Q: What surface does the binder cover? The target is a DNA-binding helix-turn-helix protein from Providencia, possibly just one domain of it.

Target sequence: MNNNHTISEIIGHKIKFIRERKKLPLQEVADAVGIDEMQQIRYEKGQSRIPIDKLKQYADYFGINMVTFFIFTEVEKKKIREHVKKTEKFIS

Starting antibody Fv: VH: QVKLVESGGGVVQPGRSLRLSCEASGFTSNNSAMHWVRQAPGKGLEWVAVIYLLSGKTYYADSVKGRFTISRDNSKNTVFMQMDSLRAEDTAVYYCHRTAPFLRQPLDYWGQGTLVTVSS VL: DIQMTQSPSTLSASVGDRVTITCRASQFISDYLAWYQQKPGKAPKLLIYKASSLQSGVPSRFSGSGSETHFTLTISSLQPDDVATYYCQEYRYRPSTFGQGTKVEIK

The predicted pose of the binder on its target:
């Protein structure tokens, strides 16, 4: 498993992106999924792994299918490629 | 048709308890917040409590904190408010009010209100 | 705790008049302000959300403006159907706070 929580980082950044696009305060999103504001910040930064049930709550709150979190944009694909490149450097 | 119906109001002595219910029908999503808002006779609106239906997260006005408990049963489309240690100043019409979790998306449904009278 | 102060408390005007109600917050609430109309014996009804966005089905003579701490509800041409009490509500924070209300009457 990637020690930097690569998938958690991508999903967390996607949650942040959707929240910012919808112009929602951190506390409103945190309230909707039943966590405090600090935990919302940790999820958005990829600093904590997001439980599957919590990810479902985000999807329901945003009005999207949970599968959407795993359909990456070109920007997100670019971030994945940059991370893989950094990981290969340290491993090789 | 979308509808909210409150029940459980009545006349009680100070120190006693009541349980209010708000039954929702015609809603297809629990992506909502349910509030209790009260209005004392001849007075303005006072926000009392909220529960976020997806998460169960709650908040209370300071005037009722520790005495009132809001809860939900999503399988019955019902929100409850347990009101303990009732005081004369709790006398009011209690409305349930359904909003989007955030009022950036307009959702505004009110029940008809249920009267709670606390007197000796 | 946030204090929401409405003015005036009571307002009398003639049909066709422009009516202005103000709401002041004791601290910054951005644009998280709603306006409600309540007629006697009825539940409140949302008119304006996000300070200036008109709710569906509300007549266009209603408008809202302002941000931060100072907000205004305007009725451009008062109609008999507009006789009611109007409330502002901040929803930036929990607990949320309503203003004390403004009763609008026809002369």
């Amino acid at each position: 498993m990637n020690n930097n929580h690569t998938i958690s980082e991508i999903i967390g950044h996607k949650i942040k992106f959707i929240r910012e696009r919808k112009k929602l305060p951190l506390q409103e999103v945190a309230d909707a999924v039943g966590i405090d504001e600090m935990q919302q910040i940790r999820y958005e930064k990829g600093q904590s792994r997001i439980p599957i049930d919590k990810l479902k709550q985000y999807a329901d709150y945003f009005g999207i299918n949970m599968v959407t979190f795993f359909i990456f944009t070109e920007v997100e694909k670019k971030k994945i490629r940059e991370h893989v490149k950094k990981t290969e450097k340290f491993i090789s | 048709q979308v509808k909210l119906v409150e029940s459980g109001g009545g006349v009680v002595q100070p120190g006693r308890s009541l349980r209010l219910s708000c039954e929702a029908s015609g809603f297809t999503s629990n992506n909502s917040a349910m509030h209790w808002v009260r209005q004392a006779p001849g007075k303005g609106l006072e926000w009392v409590a909220v529960i976020y239906l997806l998460s169960g997260k709650t908040y209370y006005a300071d005037s009722v904190k520790g005495r009132f408990t809001i809860s939900r049963d999503n399988s019955k489309n019902t929100v409850f408010m347990q009101m303990d240690s009732l005081r004369a100043e709790d006398t009011a019409v209690y409305y349930c009010h359904r909003t989007a979790p955030f009022l950036r998306q307009p959702l505004d449904y009110w029940g008809q209100g249920t009267l709670v009278t606390v007197s000796s | 705790d946030i204090q929401m102060t409405q003015s005036p408390s009571t307002l009398s005007a003639s049909v066709g008049d422009r009516v202005t109600i103000t709401c002041r917050a004791s601290q910054f609430i951005s644009d998280y302000l709603a306006w409600y109309q309540q007629k006697p014996g009825k539940a409140p009804k949302l008119l304006i959300y996000k300070a200036s966005s008109l709710q569906s089905g509300v007549p266009s003579r209603f408008s809202g403006s302002g941000s931060e701490t100072h907000f205004t509800l305007t009725i451009s041409s008062l109609q008999p159907d507009d006789v009611a009490t109007y409330y502002c509500q901040e929803y930036r924070y929990r607990p949320s706070t309503f203003g004390q209300g403004t009763k609008v009457e026809i002369k």

A: It covers a loop from Lys23 to Pro25, the following helix with its acidic Glu28 and Asp31, and a helical patch at Asp60 and Tyr61. Numbering is sequential along each chain, and residues without a heavy-chain or light-chain label belong to the target. All structures and effects here are computed, and no experiment confirms them.

Q: What comes of heavy-chain serine 55 to threonine with phenylalanine 102 to serine?

A: The mutant scores below the starting design. Heavy-chain Ser55 originally hydrogen-bonds to the backbone of Asp31 and Ala32, while heavy-chain Phe102 lies against Leu24, Pro25 and Glu28. The mutant cannot be placed reliably, but losing that ring may cost nonpolar contact.

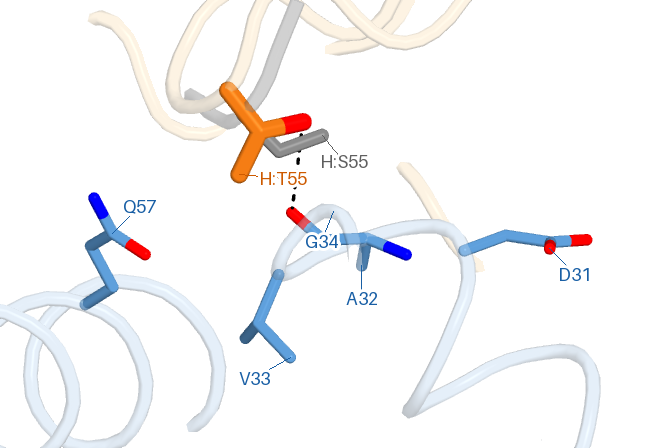
Heavy-chain serine 55 to threonine near Asp31, Ala32 and Val33, with the old side chain gray, the new orange and the target blue. Only one of the repeated predictions is pictured each time, with dashes for its possible hydrogen bonds; the text counts only contacts that most of the models share.

Q: And heavy-chain leucine 54 to phenylalanine and phenylalanine 102 to isoleucine, with light-chain arginine 94 to glutamate?

A: Predicted affinity is lower, and the pose is uncertain. Heavy-chain Leu54 normally rests on Asp60 and Tyr61, and light-chain Arg94 forms salt bridges with Glu28 and Asp31. Glutamate would plausibly repel those acids, though the other mutations may contribute.

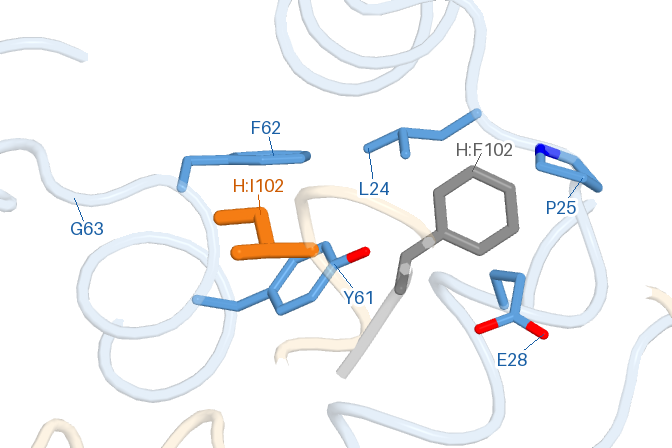
Heavy-chain phenylalanine 102 to isoleucine, overlaid on the earlier pose near Leu24, Pro25 and Glu28.

Q: What about heavy-chain serine 55 to alanine with phenylalanine 102 to isoleucine?

A: This mutant is far more likely to bind, by the model, and becomes the best design so far. Heavy-chain Ala55 gives up serine's hydrogen bonds but stays against Val33. Heavy-chain Ile102 trades the ring's contacts for a backbone hydrogen bond to Lys22. Elsewhere, heavy-chain Lys57 gains a salt bridge with Asp31, heavy-chain Tyr52 reaches Ala32, and heavy-chain Leu54 reaches Gln57. The smaller side chains may let both loops settle better.

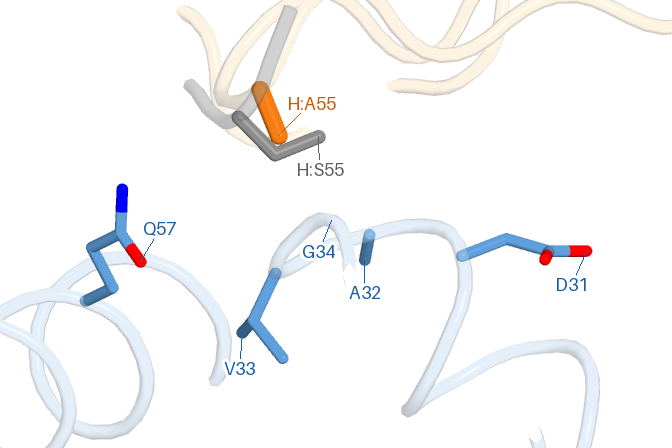
Heavy-chain serine 55 to alanine beside Asp31, Ala32 and Val33.

Q: Heavy-chain alanine 55 to methionine with proline 101 to isoleucine?

A: Predicted affinity is essentially unchanged. Methionine extends from Val33 to Gly34 and Gln57, while isoleucine keeps proline's contact with Lys22 and swaps Tyr61 for Leu24. The added reach brings no net benefit.

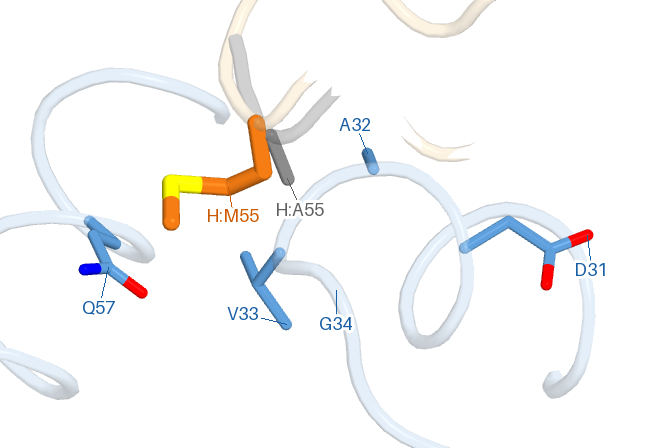
Heavy-chain alanine 55 to methionine near Val33, Gly34 and Gln57.

Q: How does heavy-chain leucine 54 to glutamine fare with light-chain tyrosine 93 to serine?

A: The pair is predicted to destabilize the complex. Leucine nestles against Gln57, Asp60 and Tyr61, whereas polar glutamine only grazes the first two. Light-chain position 93 merely brushes Gln27 either way, so losing leucine is the likelier cause. A new hydrogen bond from heavy-chain Asn31 to the Asp60 backbone does not compensate.

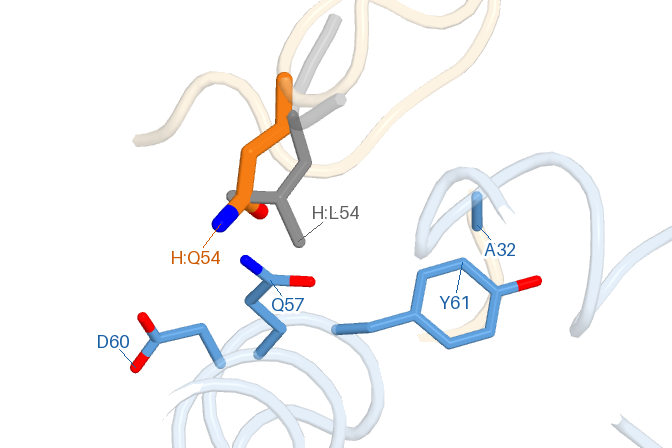
Heavy-chain leucine 54 to glutamine beside Gln57, Asp60 and Tyr61.

Q: Heavy-chain tyrosine 52 to methionine with isoleucine 102 to arginine?

A: It scores about level with the best design so far. Tyrosine hydrogen-bonds to Glu28 and also covers Asp31 and Ala32; methionine retains only Asp31. Arginine loses the backbone bond to Lys22 but lies along Leu24 and forms a salt bridge with Glu28, so gains and losses may cancel.

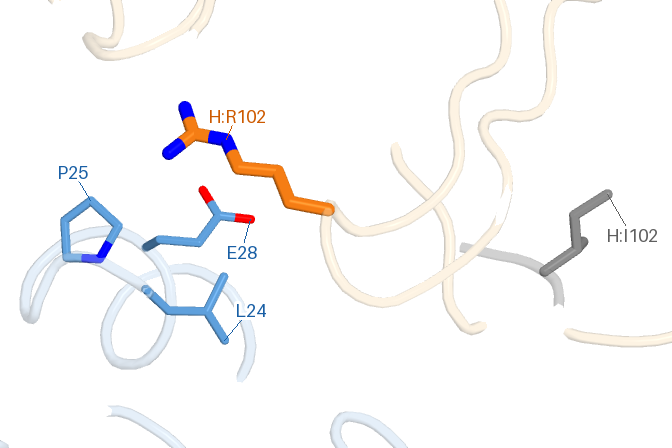
Heavy-chain isoleucine 102 to arginine near Leu24 and Glu28, with the old binder overlaid on the new pose.

Q: What happens with heavy-chain tyrosine 52 to glutamate and tyrosine 59 to isoleucine?

A: Predicted affinity is much lower, and no dependable pose emerges. Glutamate would put negative charge beside Glu28 and Asp31, and isoleucine cannot make the hydrogen bond that heavy-chain Tyr59 offers Asp31. Both could hurt.

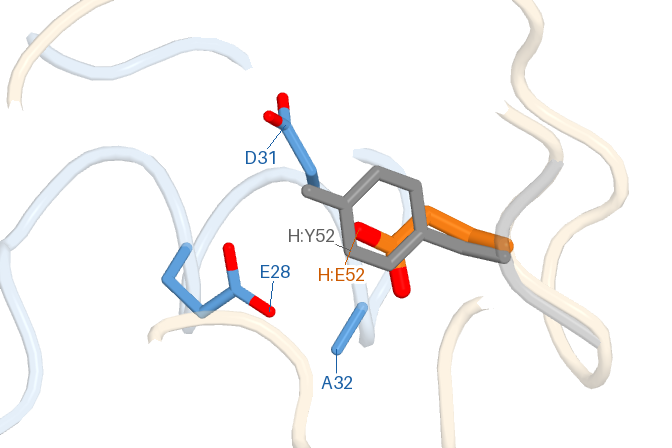
Heavy-chain tyrosine 52 to glutamate, overlaid on the earlier pose near Glu28, Asp31 and Ala32.

Q: And heavy-chain tyrosine 52 to arginine, with light-chain arginine 92 to asparagine and arginine 94 to lysine?

A: By the model, binding is far less likely, with the placement unresolved. Light-chain Arg92 only skims Pro25, Gln27 and Glu37, so the other sites seem likelier causes. Arginine may fit poorly over Ala32, and lysine may not bridge Glu28 and Asp31 as light-chain Arg94 does.

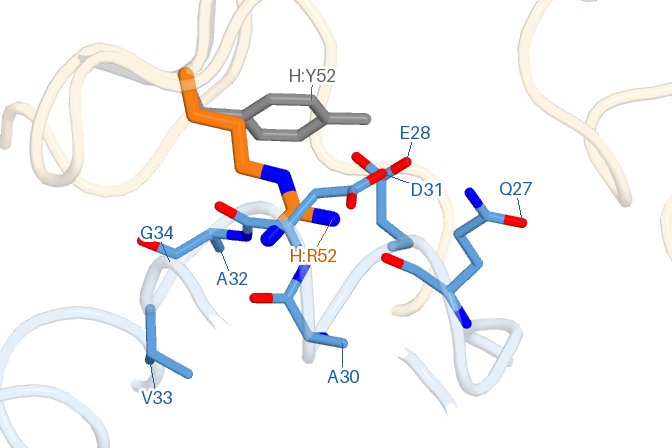
Heavy-chain tyrosine 52 to arginine, overlaid on the earlier pose near Glu28, Asp31 and Ala32.

Q: Heavy-chain tyrosine 52 to phenylalanine with alanine 55 to glycine?

A: Predicted affinity holds steady. Phenylalanine loses the hydrogen bond to Glu28 but still covers Asp31 and Ala32, suggesting that the hydroxyl is dispensable. Glycine exchanges the Val33 contact for a backbone-to-backbone hydrogen bond with Ala32.

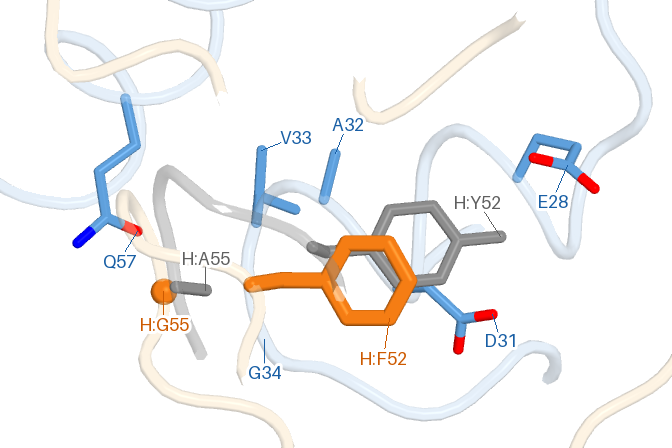
Heavy-chain tyrosine 52 to phenylalanine and alanine 55 to glycine near Asp31, Ala32 and Val33.

Q: What about heavy-chain tyrosine 52 to arginine and leucine 54 to serine, plus light-chain lysine 50 to glutamine?

A: This scores far below the best design so far, without a trustworthy pose. It removes the ring over Ala32, the leucine against Tyr61 and the lysine that touches Lys23. Their separate costs are unknown, but lost nonpolar contact is a plausible explanation.

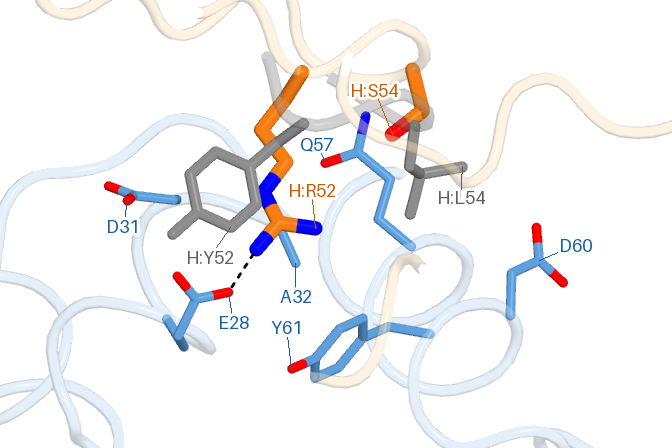
Heavy-chain tyrosine 52 to arginine and leucine 54 to serine, with Asp31, Ala32, Asp60 and Tyr61.

Q: Heavy-chain tyrosine 52 to phenylalanine and tyrosine 59 to leucine, with light-chain tyrosine 32 to lysine?

A: The mutant is about as likely to bind, by the model. Phenylalanine again covers Asp31 and Ala32, but leucine loses the hydrogen bond to Asp31 and hardly reaches it. Light-chain Tyr32 bonds to the Leu24 backbone and leans on Pro25, while lysine just brushes Lys23. A new bond from heavy-chain Asn31 to the Asp60 backbone may offset these losses.

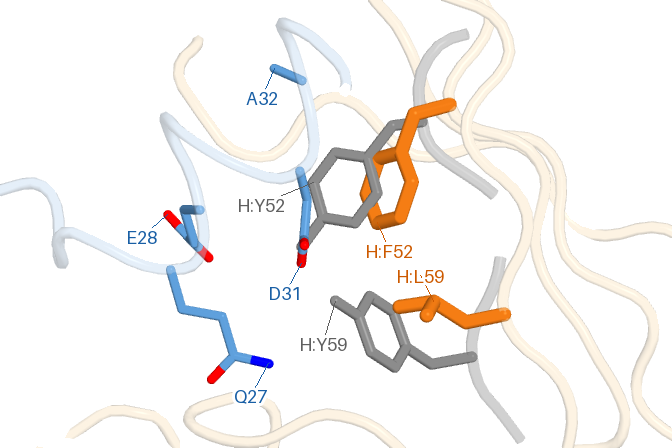
Heavy-chain tyrosine 52 to phenylalanine and tyrosine 59 to leucine near Glu28, Asp31 and Ala32.

Q: And heavy-chain tyrosine 52 to serine with light-chain tyrosine 32 to leucine?

A: These are predicted to destabilize the complex greatly, leaving its geometry uncertain. Serine is probably too small to cover Asp31 and Ala32. Since the previous mutant tolerates losing light-chain Tyr32, the heavy-chain mutation is the stronger suspect.

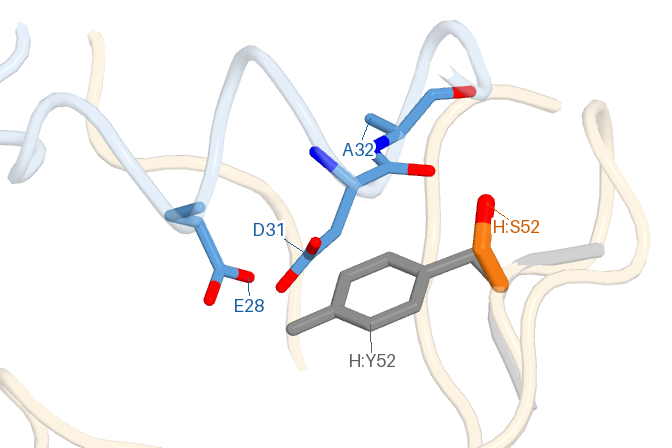
Heavy-chain tyrosine 52 to serine, overlaid on the earlier pose near Glu28, Asp31 and Ala32.

Q: Heavy-chain asparagine 31 to threonine with tyrosine 52 to glutamate?

A: Predicted affinity is far lower, and the model cannot settle on a pose. Heavy-chain Asn31 lies against Tyr61 and hydrogen-bonds to its backbone, which shorter threonine may not manage. Glutamate would again face Glu28 and Asp31, probably with repulsion.

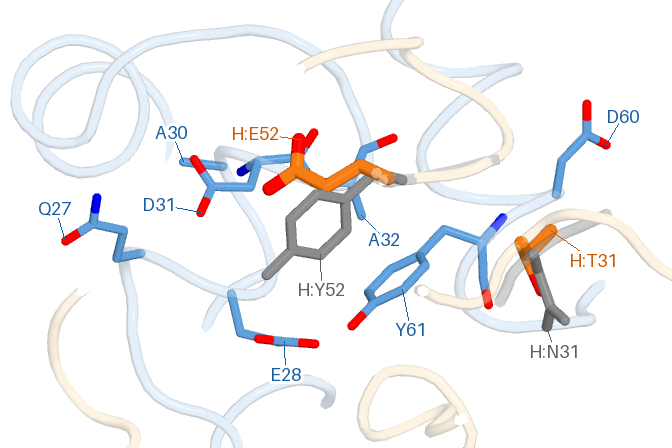
Heavy-chain tyrosine 52 to glutamate and asparagine 31 to threonine, overlaid on the earlier pose near Glu28, Asp31 and Tyr61.

Q: What of heavy-chain alanine 55 to leucine and proline 101 to glutamate, with light-chain tyrosine 32 to lysine?

A: It scores far below the best design so far and has no reliable placement. The light-chain lysine is tolerated in another mutant, as is bulky methionine beside Val33. Branched leucine may fit less readily, or glutamate may be ill suited to proline's place against Lys22 and Tyr61.

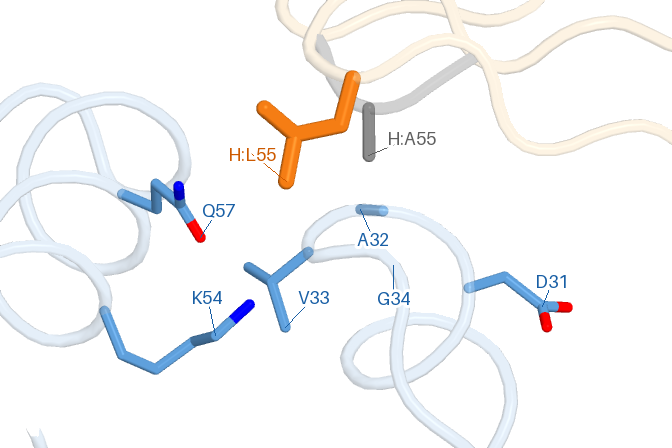
Heavy-chain alanine 55 to leucine near Val33, Gly34 and Gln57.

Q: Heavy-chain tyrosine 52 to phenylalanine with glutamine 105 to proline?

A: The pair is predicted to stabilize the complex, and this becomes the best design so far. Phenylalanine keeps Asp31 and Ala32, while heavy-chain position 105 has no persistent target contact before or after. Heavy-chain Pro101 gains Leu24, and heavy-chain Arg104 gains a hydrogen bond to the Lys22 backbone. The new proline may shape that loop favorably, though its effect is not isolated.

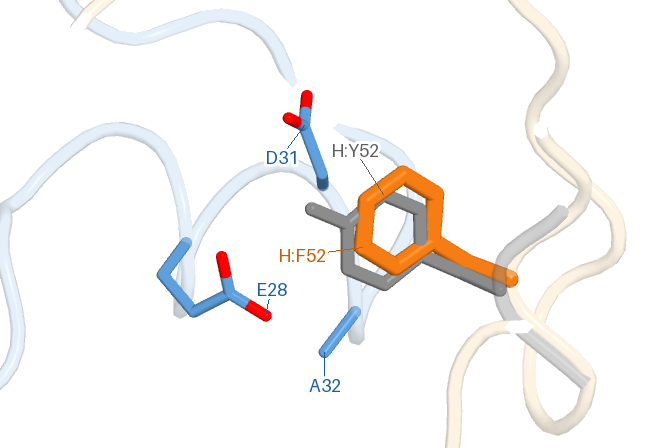
Heavy-chain tyrosine 52 to phenylalanine beside Glu28, Asp31 and Ala32.

Q: Heavy-chain asparagine 31 to leucine, with light-chain arginine 92 to serine and arginine 94 to asparagine?

A: Binding is much less likely, by the model, and the pose is undetermined. Light-chain Arg92 now forms a salt bridge with Glu37, and light-chain Arg94 with Glu28 and Asp31. Neutral replacements cannot keep these, nor can leucine's side chain hydrogen-bond to the Tyr61 backbone, so several polar anchors probably go together.

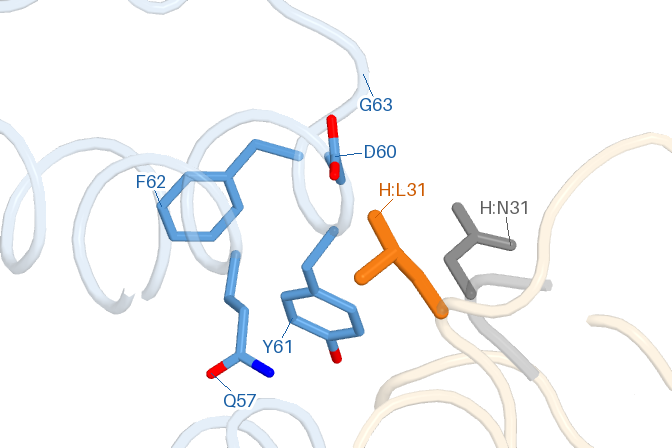
Heavy-chain asparagine 31 to leucine, overlaid on the earlier pose near Asp60, Tyr61 and Phe62.

Q: And light-chain tyrosine 32 to phenylalanine with arginine 92 to proline?

A: Predicted affinity is lower. The ring moves from Pro25 to Lys23 and Leu24, and the new proline touches Pro25 in place of the salt bridge to Glu37. The binder shifts, making some new contacts, but heavy-chain Asn31 loses Tyr61 and heavy-chain Phe52 loses Ala32. Those distant losses may add to the cost.

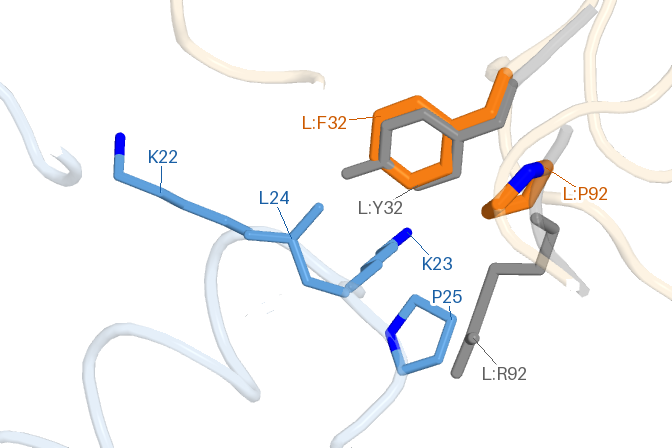
Light-chain tyrosine 32 to phenylalanine and arginine 92 to proline near Lys23, Leu24 and Pro25, with the old binder overlaid on the new pose.

Q: What about light-chain serine 30 to aspartate, tyrosine 32 to serine and tyrosine 93 to arginine?

A: This scores above the best design so far and replaces it. Light-chain Arg93 forms a salt bridge with Glu37, where tyrosine has no lasting contact. Light-chain Ser32 lets go of Pro25, light-chain position 30 stays off the target, and heavy-chain Pro101 loses Leu24. The salt bridge is the most visible gain, but the credit cannot be divided.

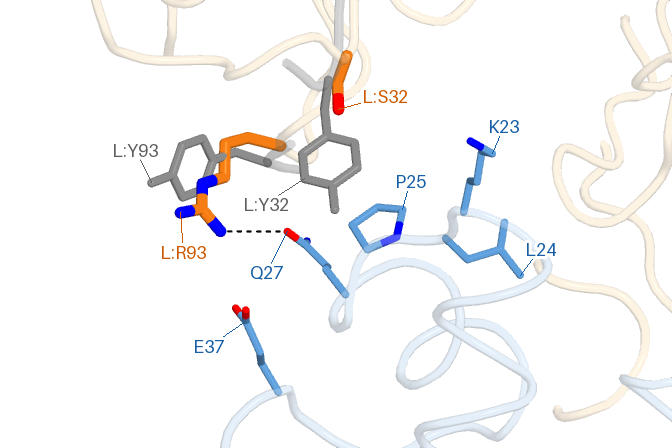
Light-chain tyrosine 32 to serine and tyrosine 93 to arginine near Pro25, Gln27 and Glu37.

Q: Which design is best overall?

A: That one, which scores far above the start and has a confidently predicted interface. It carries heavy-chain Phe52, Ala55, Ile102 and Pro105, and light-chain Asp30, Ser32 and Arg93.

Final sequence: VH: QVKLVESGGGVVQPGRSLRLSCEASGFTSNNSAMHWVRQAPGKGLEWVAVIFLLAGKTYYADSVKGRFTISRDNSKNTVFMQMDSLRAEDTAVYYCHRTAPILRPPLDYWGQGTLVTVSS VL: DIQMTQSPSTLSASVGDRVTITCRASQFIDDSLAWYQQKPGKAPKLLIYKASSLQSGVPSRFSGSGSETHFTLTISSLQPDDVATYYCQEYRRRPSTFGQGTKVEIK

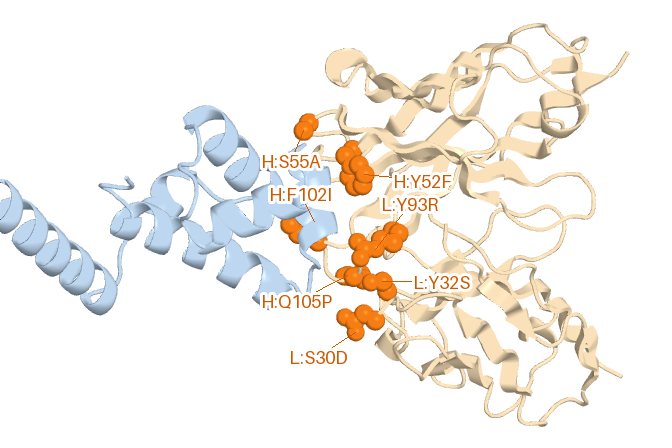
The whole final complex, with the target pale blue, the binder pale orange and side chains that differ from the start as orange spheres.

Q: What does this target want from a binder?

A: The predictions favor positive charge at its acids: light-chain Arg94 at Glu28 and Asp31, heavy-chain Lys57 at Asp31, and light-chain Arg93 at Glu37. They also favor nonpolar side chains, with heavy-chain Phe52 over Asp31 and Ala32, heavy-chain Leu54 against Tyr61, and heavy-chain Ile102 among Lys22, Leu24, Tyr61 and Phe62. Alanine suffices at heavy-chain position 55, beside Val33. Heavy-chain Asn31 and Arg104 supply hydrogen bonds to the backbone of Tyr61 and Lys22, while the tyrosines at heavy-chain 59 and light-chain 32 appear replaceable.

They argue against charged or small residues at heavy-chain 52, polar ones at heavy-chain 54, and replacing light-chain Arg94. Every mutant combines mutations, so these preferences remain inferences.